User: The target is the ribosomal subunit interface protein from Bacteroidales.

Target sequence: MNVRIKAIHFEIADRLVNFINKKTERIGRRNPEIDTFDVNLNLIKPETALNKEVTIRVAIPQNGEIVASKTADTFEEAFDVAVEAVEKQLEKRAARNK

Starting minibinder: MSFRERLRREFRRAARRELRAQGLDEERIAVLLRVYEGFFEGPSPDEGYAYALEVLKDGSEEDRRHFEASFDWFKRLYLVVERRLRRRLRRQ

Predicted complex (target, then binder):
Amino acid sequence: MNVRIKAIHFEIADRLVNFINKKTERIGRRNPEIDTFDVNLNLIKPETALNKEVTIRVAIPQNGEIVASKTADTFEEAFDVAVEAVEKQLEKRAARNK
Amino acid sequence: MSFRERLRREFRRAARRELRAQGLDEERIAVLLRVYEGFFEGPSPDEGYAYALEVLKDGSEEDRRHFEASFDWFKRLYLVVERRLRRRLRRQ
């Protein structure tokens, strides 16, 4: 599984990269069919509430793309909520294939 | 306390909160807060870039990259804090 992390309007801290990689690694073990796991972190303008945006794009060969985007007060929180949305979509796909 | 001192205090508080939300450790936060003191070293925040580069000469490459990526964002934060403070003081 190829993991790509990009940040806009700030440089991502190593601790946040490690946080993302650890959780993404767990998802990859549970879902070996995933080809790419793209994480985009966007710092929205300072006057905006919940201005830490995380967009996750998961590509599965021959099975399209799953996308989730969430905002929160911290990037860790936004990532956790976006991961939860991705996992629910992965579960729905697995159920349909049974 | 002068307007400039109040603005500096309010800006530092907001900037610290933001840097923590981004996951930076306290040592890096302290460095970057010193970098952004440049907004108060000249007649306007635009002069802060040169001051920041001088502070960063002895800093890490990571701190320099963060500054380059987010200078405009923190300058906008400065202006937001300034406008809110001016509005509040006019009502007193």
């Amino acid at each position: 599984m190829n993991v790509r992390i990009k940040a806009i309007h700030f440089e991502i801290a190593d601790r946040l990269v490690n946080f993302i990689n650890k959780k993404t690694e767990r998802i990859g073990r549970r879902n070996p069919e995933i080809d790419t796991f793209d994480v985009n972190l966007n710092l929205i303008k300072p006057e905006t509430a919940l201005n830490k945006e995380v967009t996750i794009r998961v590509a599965i060969p021959q099975n399209g793309e799953i996308v989730a985007s969430k905002t929160a007060d911290t990037f860790e929180e936004a990532f956790d909520v976006a991961v939860e949305a991705v996992e629910k979509q992965l579960e729905k796909r697995a159920a349909r294939n049974k | 306390m002068s307007f400039r001192e109040r603005l500096r205090r309010e800006f530092r508080r907001a900037a610290r909160r933001e840097l923590r939300a981004q996951g930076l450790d306290e040592e890096r936060i302290a460095v970057l807060l010193r970098v952004y003191e440049g907004f108060f070293e000249g007649p306007s925040p635009d002069e802060g870039y040169a001051y920041a580069l001088e502070v960063l000469k002895d800093g890490s490459e990571e701190d320099r990259r963060h500054f380059e990526a987010s200078f405009d964002w923190f300058k906008r934060l400065y202006l937001v804090v300034e406008r809110r403070l001016r509005r509040r003081l006019r009502r007193q």

Reply: All structures and all gains or losses in binding discussed here are computed predictions, with no measurement behind them.

User: What happens with R65Q and L77Y, both in the binder's helix 4?

Reply: Together they are predicted to weaken binding greatly. In the starting design, R65 forms a salt bridge with target E11, and L77 rests against target P46. The mutant has no reliable bound structure. Losing the charge or crowding the proline could be responsible, and the starting design remains the parent.

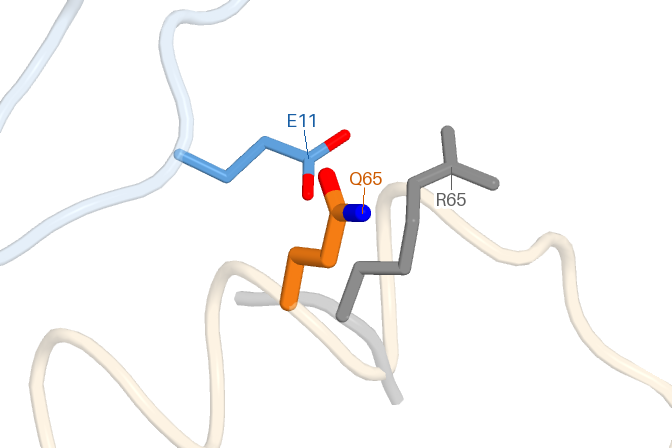
R65Q near target E11, overlaid on the parent's pose, with the old side chain gray, the new one orange and target residues blue. The close-ups each come from a single predicted structure, whose polar contacts are dashed; only those that persist from model to model count as bonds in the text.

User: What about S70V in the same helix?

Reply: It is computed to be strongly unfavorable. S70 only grazes target H9 and F10, and with valine the binder cannot be placed with confidence. A branched side chain may fit poorly in this spot.

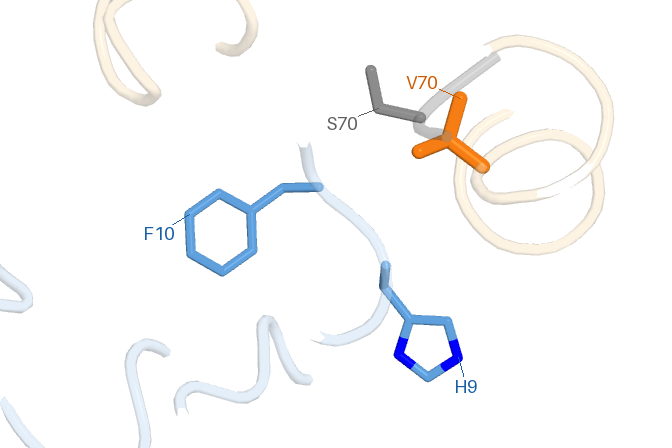
S70V with target H9 and F10.

User: And E18Q in helix 1 with A69F in helix 4?

Reply: This pair is predicted to weaken binding sharply. The parent's E18 makes a salt bridge with target K52, while A69 sits against target F10. The mutant's placement is uncertain, but glutamine lacks the charge, and phenylalanine may be too large to replace alanine.

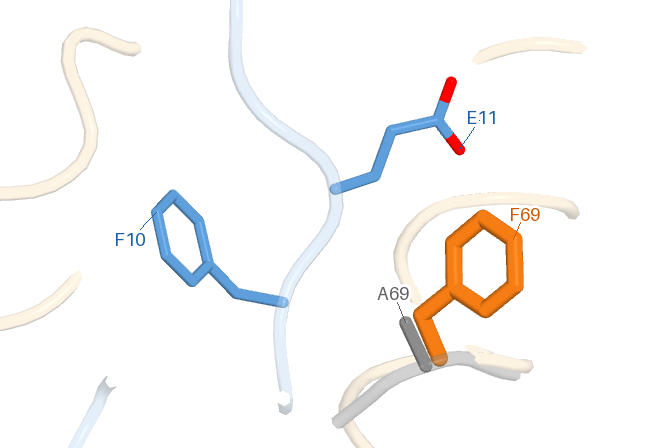
A69F with target F10 and E11.

User: How does V80H fare, further along helix 4?

Reply: V80H is computed to be highly unfavorable. Valine lies against target E47, and the larger, more polar histidine may not fit there. With no trustworthy model of the mutant complex, that is only a guess.

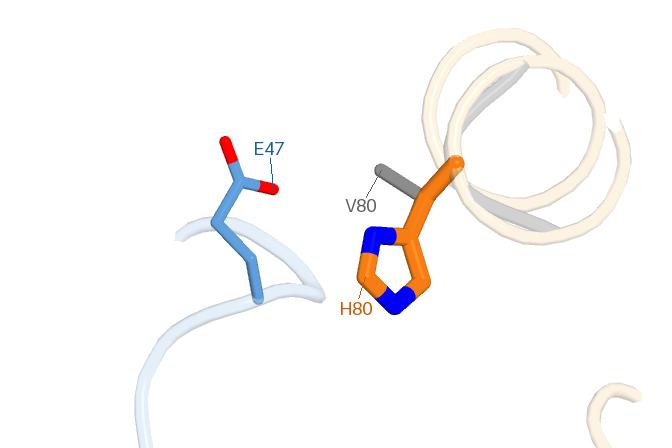
V80H overlaid on the parent's pose, near target E47.

User: What does E18L do?

Reply: It is predicted to weaken binding considerably. No dependable complex emerges, but leucine cannot keep the salt bridge to target K52, which suggests that a hydrophobic side chain is no substitute for that pairing.

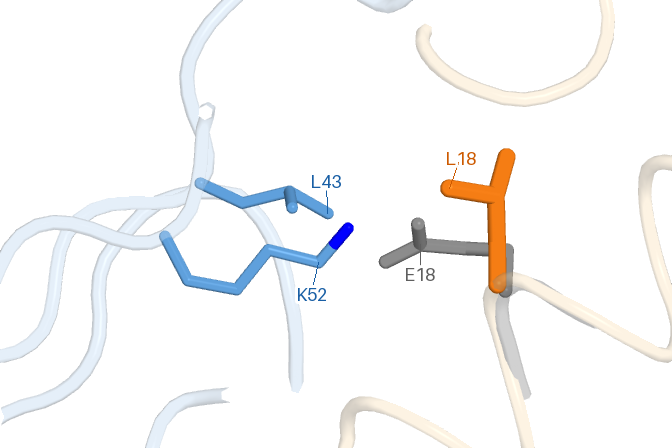
E18L overlaid on the parent's pose, with target L43 and K52.

User: What about Q22W in helix 1 with H66Y in helix 4?

Reply: The combination is computed to be very unfavorable. In the parent, Q22 contacts target F10 and H66 contacts target E11, whereas the mutant's contacts are unresolved. Both edits add bulk, so either might crowd the target loop.

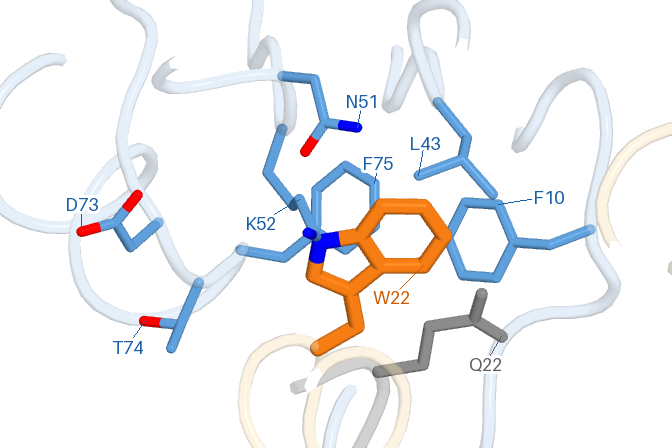
Q22W overlaid on the parent's pose, among target residues including F10, L43 and F75.

User: And a small polar residue at binder position 18, E18S?

Reply: Serine is also predicted to weaken binding greatly. The bound arrangement is again uncertain. Every replacement of E18 removes the charge facing target K52, so the salt bridge probably matters.

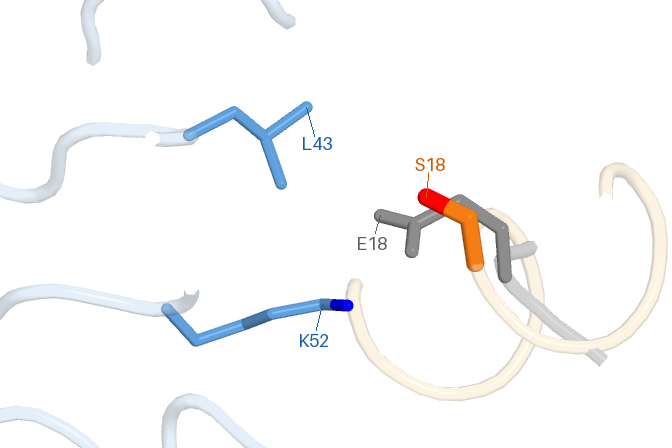
E18S with target L43 and K52.

User: What does reversing a charge with R65D do?

Reply: The reversal is computed to be strongly unfavorable. Although the mutant cannot be positioned reliably, aspartate would be expected to repel target E11, which arginine attracts. The parent is still the starting design.

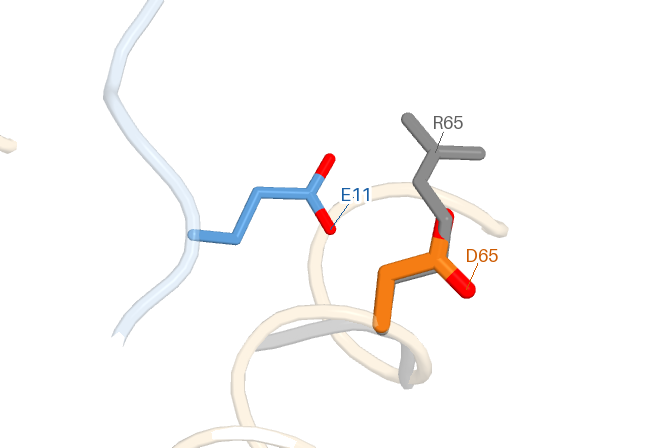
R65D overlaid on the parent's pose, near target E11.

User: How about Q22L?

Reply: Q22L is predicted to strengthen binding. Glutamine touches target F10, while leucine reaches target L43 and F75 as well. These residues form a hydrophobic patch, and covering it with a nonpolar side chain plausibly outweighs the lost contact between binder H66 and target E11. This mutant becomes the parent.

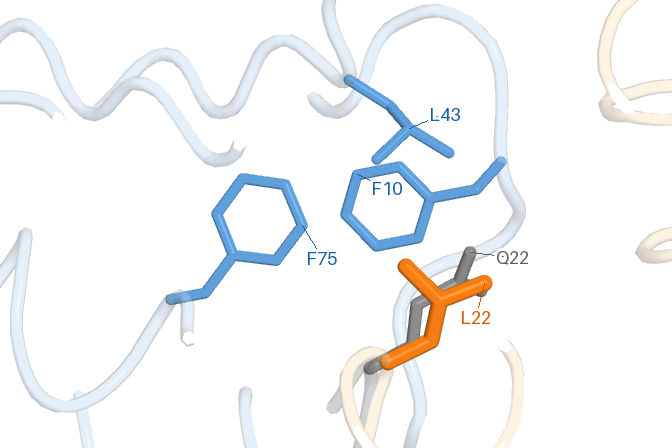
Q22L with target F10, L43 and F75.

User: What happens with A15L in helix 1 and W73Y in helix 4?

Reply: The pair is computed to be favorable. Tyrosine keeps tryptophan's packing against target L43, K45 and P46, but trades a hydrogen bond to the backbone of target I44 for one to target N51. Binder position 15 has no consistent target contact before or after.

Elsewhere, binder A21 gains a backbone-to-backbone hydrogen bond with target F75, binder L24 meets target A13, and binder H66 hydrogen bonds to the backbone of target E11. The binder may be seated more snugly, though neither edit can be credited alone. Both pass into the parent.

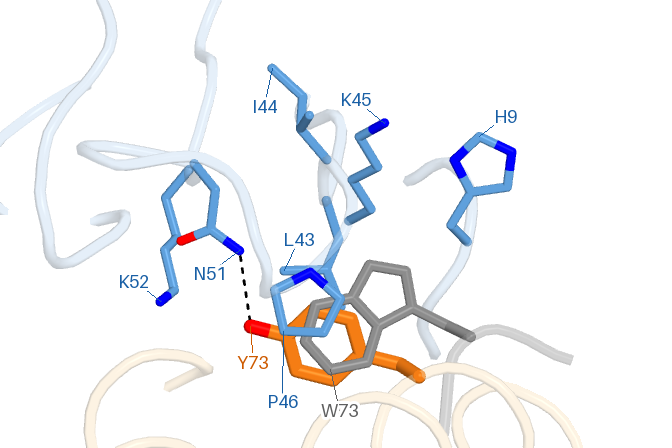
W73Y among target residues including L43, I44, K45, P46 and N51.

User: And R20E in helix 1 with S70N?

Reply: These edits are predicted to weaken binding substantially. Binder position 20 has no stable target contact with either residue. S70 just brushes target H9, whereas asparagine presses against target F10. Binder A21 loses its hydrogen bond to target F75, and binder L24 leaves target A13. Binder E62 also moves away from the like charge of target D14, apparently without compensating. Asparagine may shift the binder, but R20E could contribute. The parent is kept.

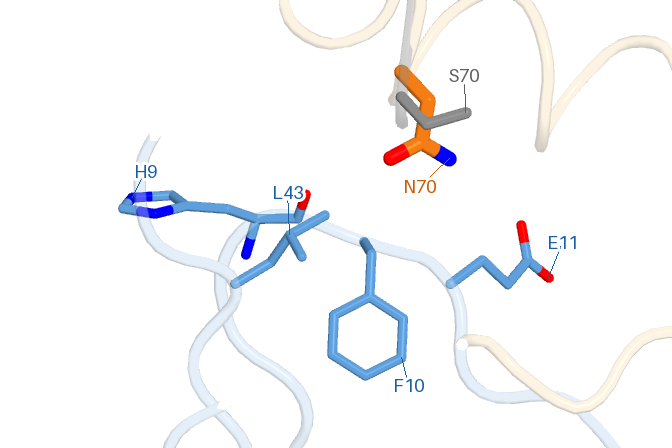
S70N with target H9, F10, E11 and L43.

User: What about L24Y, in the loop after the binder's helix 1?

Reply: It is computed to be unfavorable. Tyrosine keeps the contact with target A13 and adds a hydrogen bond to the backbone of target E11, while binder H66 loses its packing against target A13. The new bond may not repay the cost of accommodating the ring, and leucine stays.

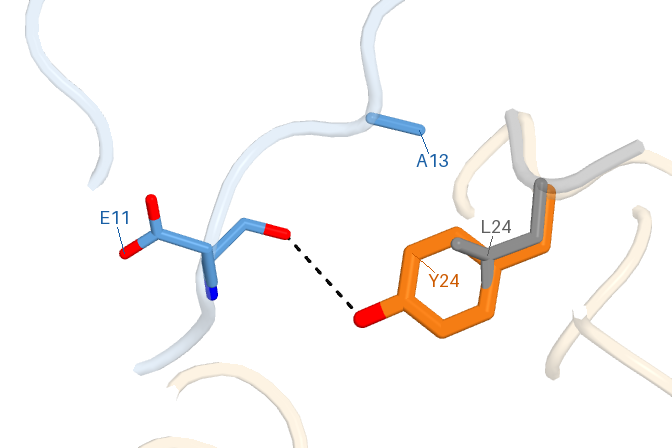
L24Y with target E11 and A13.

User: How does R76E in helix 4 compare?

Reply: Binding is predicted to stay about the same. Arginine lies against target K45 and P46 and forms a salt bridge with target E47, but shares that lysine's positive charge. Glutamate keeps the proline contact and sits near the negative charge of target E47 instead. With both charges on this loop, neither residue seems to have an advantage. The parent retains R76.

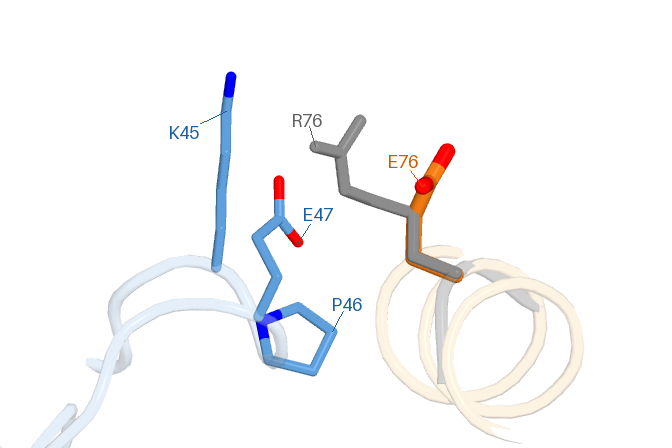
R76E with target K45, P46 and E47.

User: And R6L, early in helix 1?

Reply: That edit is computed to be roughly neutral. Neither side chain makes a lasting contact with the target, and the edit is not carried forward.

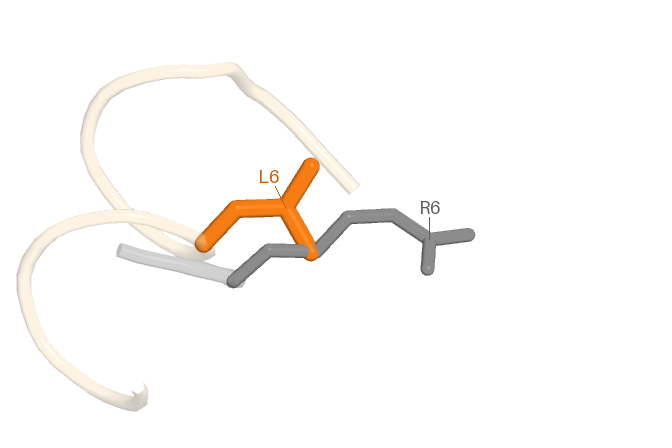
R6L, with no target residue near enough to show.

User: What if L24Y and S70N are combined?

Reply: The double mutant is predicted to weaken binding greatly. Y24 again touches target A13 and bonds to the backbone of target E11, and N70 leans on target F10. Binder A21 loses its hydrogen bond to target F75, and binder H66 loses both its hydrogen bond and its packing with target E11. Since L24Y alone costs less on this parent, S70N appears to add a penalty. Neither edit is kept.

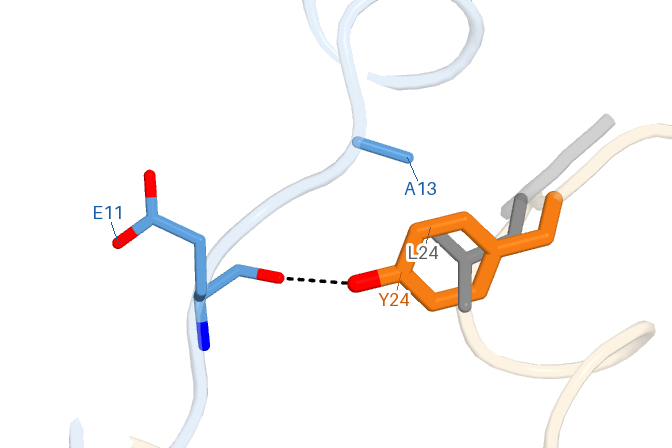
L24Y beside target E11 and A13.

User: What does Y73H do?

Reply: Histidine here is computed to be highly unfavorable. Tyrosine spans target L43, K45 and P46 and hydrogen bonds to target N51. The smaller ring may be unable to do both, though the mutant yields no convincing complex to inspect. Y73 stays.

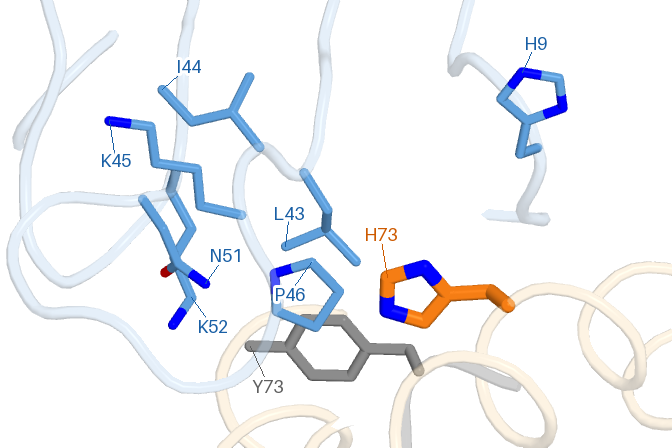
Y73H among target residues including L43, K45, P46 and N51.

User: How about its helix 4 neighbor, F74M?

Reply: F74M is predicted to strengthen binding. Neither residue consistently touches the target, so the contacts do not explain the gain. Methionine might adjust packing within the binder. The edit joins the parent.

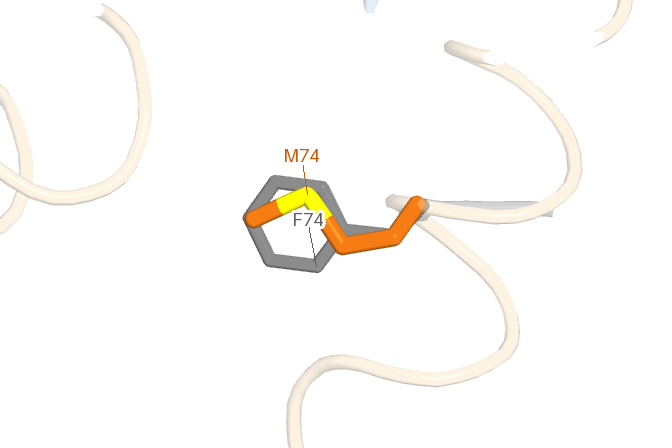
F74M, with no target residue close enough to draw.

User: How does L24Y fare on this parent?

Reply: It is again computed to be unfavorable. Tyrosine retains the contact with target A13 and adds the hydrogen bond to the backbone of target E11. No other contact is lost this time, so the earlier change at binder H66 cannot be the whole explanation. The parent is unchanged.

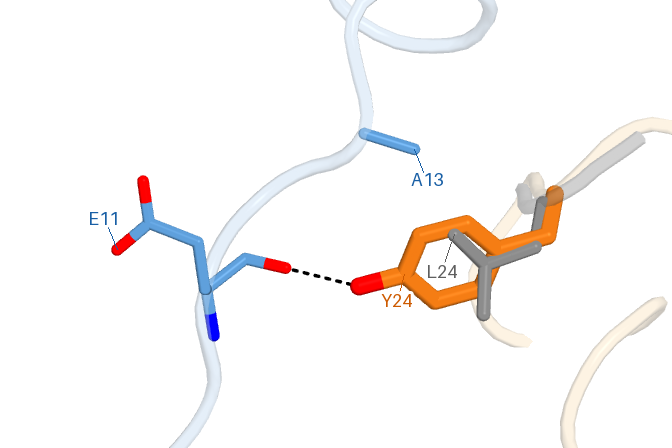
L24Y near target E11 and A13.

User: And L24Y with R90A, near the end of helix 4?

Reply: This mutant is predicted to weaken binding. Y24 makes the same contacts as before, and neither residue at binder position 90 engages the target steadily. Packing is lost between binder R65 and target E11, and between binder H66 and target A13. The outcome resembles L24Y alone, so R90A offers no evident rescue, and both are dropped.

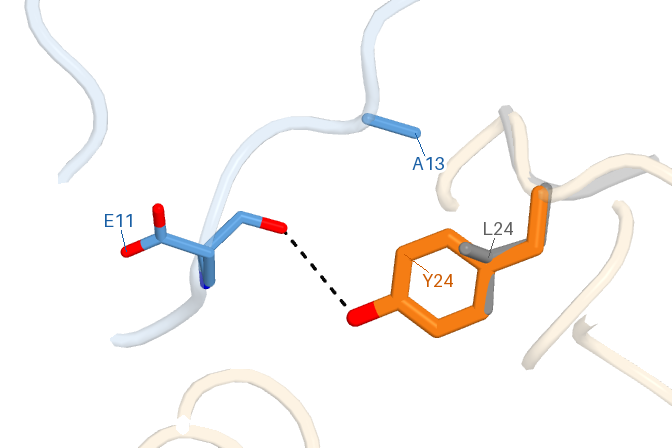
L24Y alongside target E11 and A13.

User: Which design is best overall?

Reply: The one carrying A15L, Q22L, W73Y and F74M is predicted to bind far better than the start, with a confidently modelled interface.

Its sequence is: MSFRERLRREFRRALRRELRALGLDEERIAVLLRVYEGFFEGPSPDEGYAYALEVLKDGSEEDRRHFEASFDYMKRLYLVVERRLRRRLRRQ

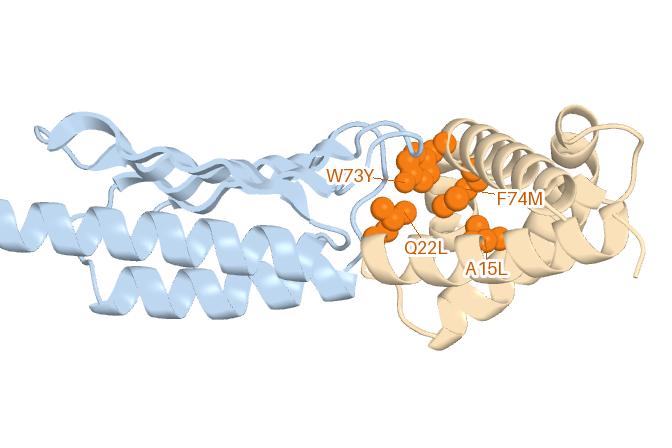
The whole final complex, with the target pale blue, the binder pale orange and side chains that differ from the start as orange spheres.

User: What does this target want from a binder?

Reply: The predictions favor leucine at binder position 22, covering target F10, L43 and F75, and a large aromatic at 73 against target L43, K45 and P46, with tyrosine also bonding to target N51. They favor an acid at binder position 18 opposite target K52 and a base at 65 opposite target E11. Around these, the best design has A21 and H66 hydrogen bonding to the target backbone, and L24, L77 and V80 against target A13, P46 and E47, respectively. Methionine at binder position 74 seems to help indirectly.

On the binder, the predictions argue against removing the charges at 18 and 65, histidine at 73 or 80, tyrosine at 24, and valine or asparagine in place of the small S70. Extra bulk at 22, 66, 69 or 77 is also suspect, though that evidence comes only from paired edits.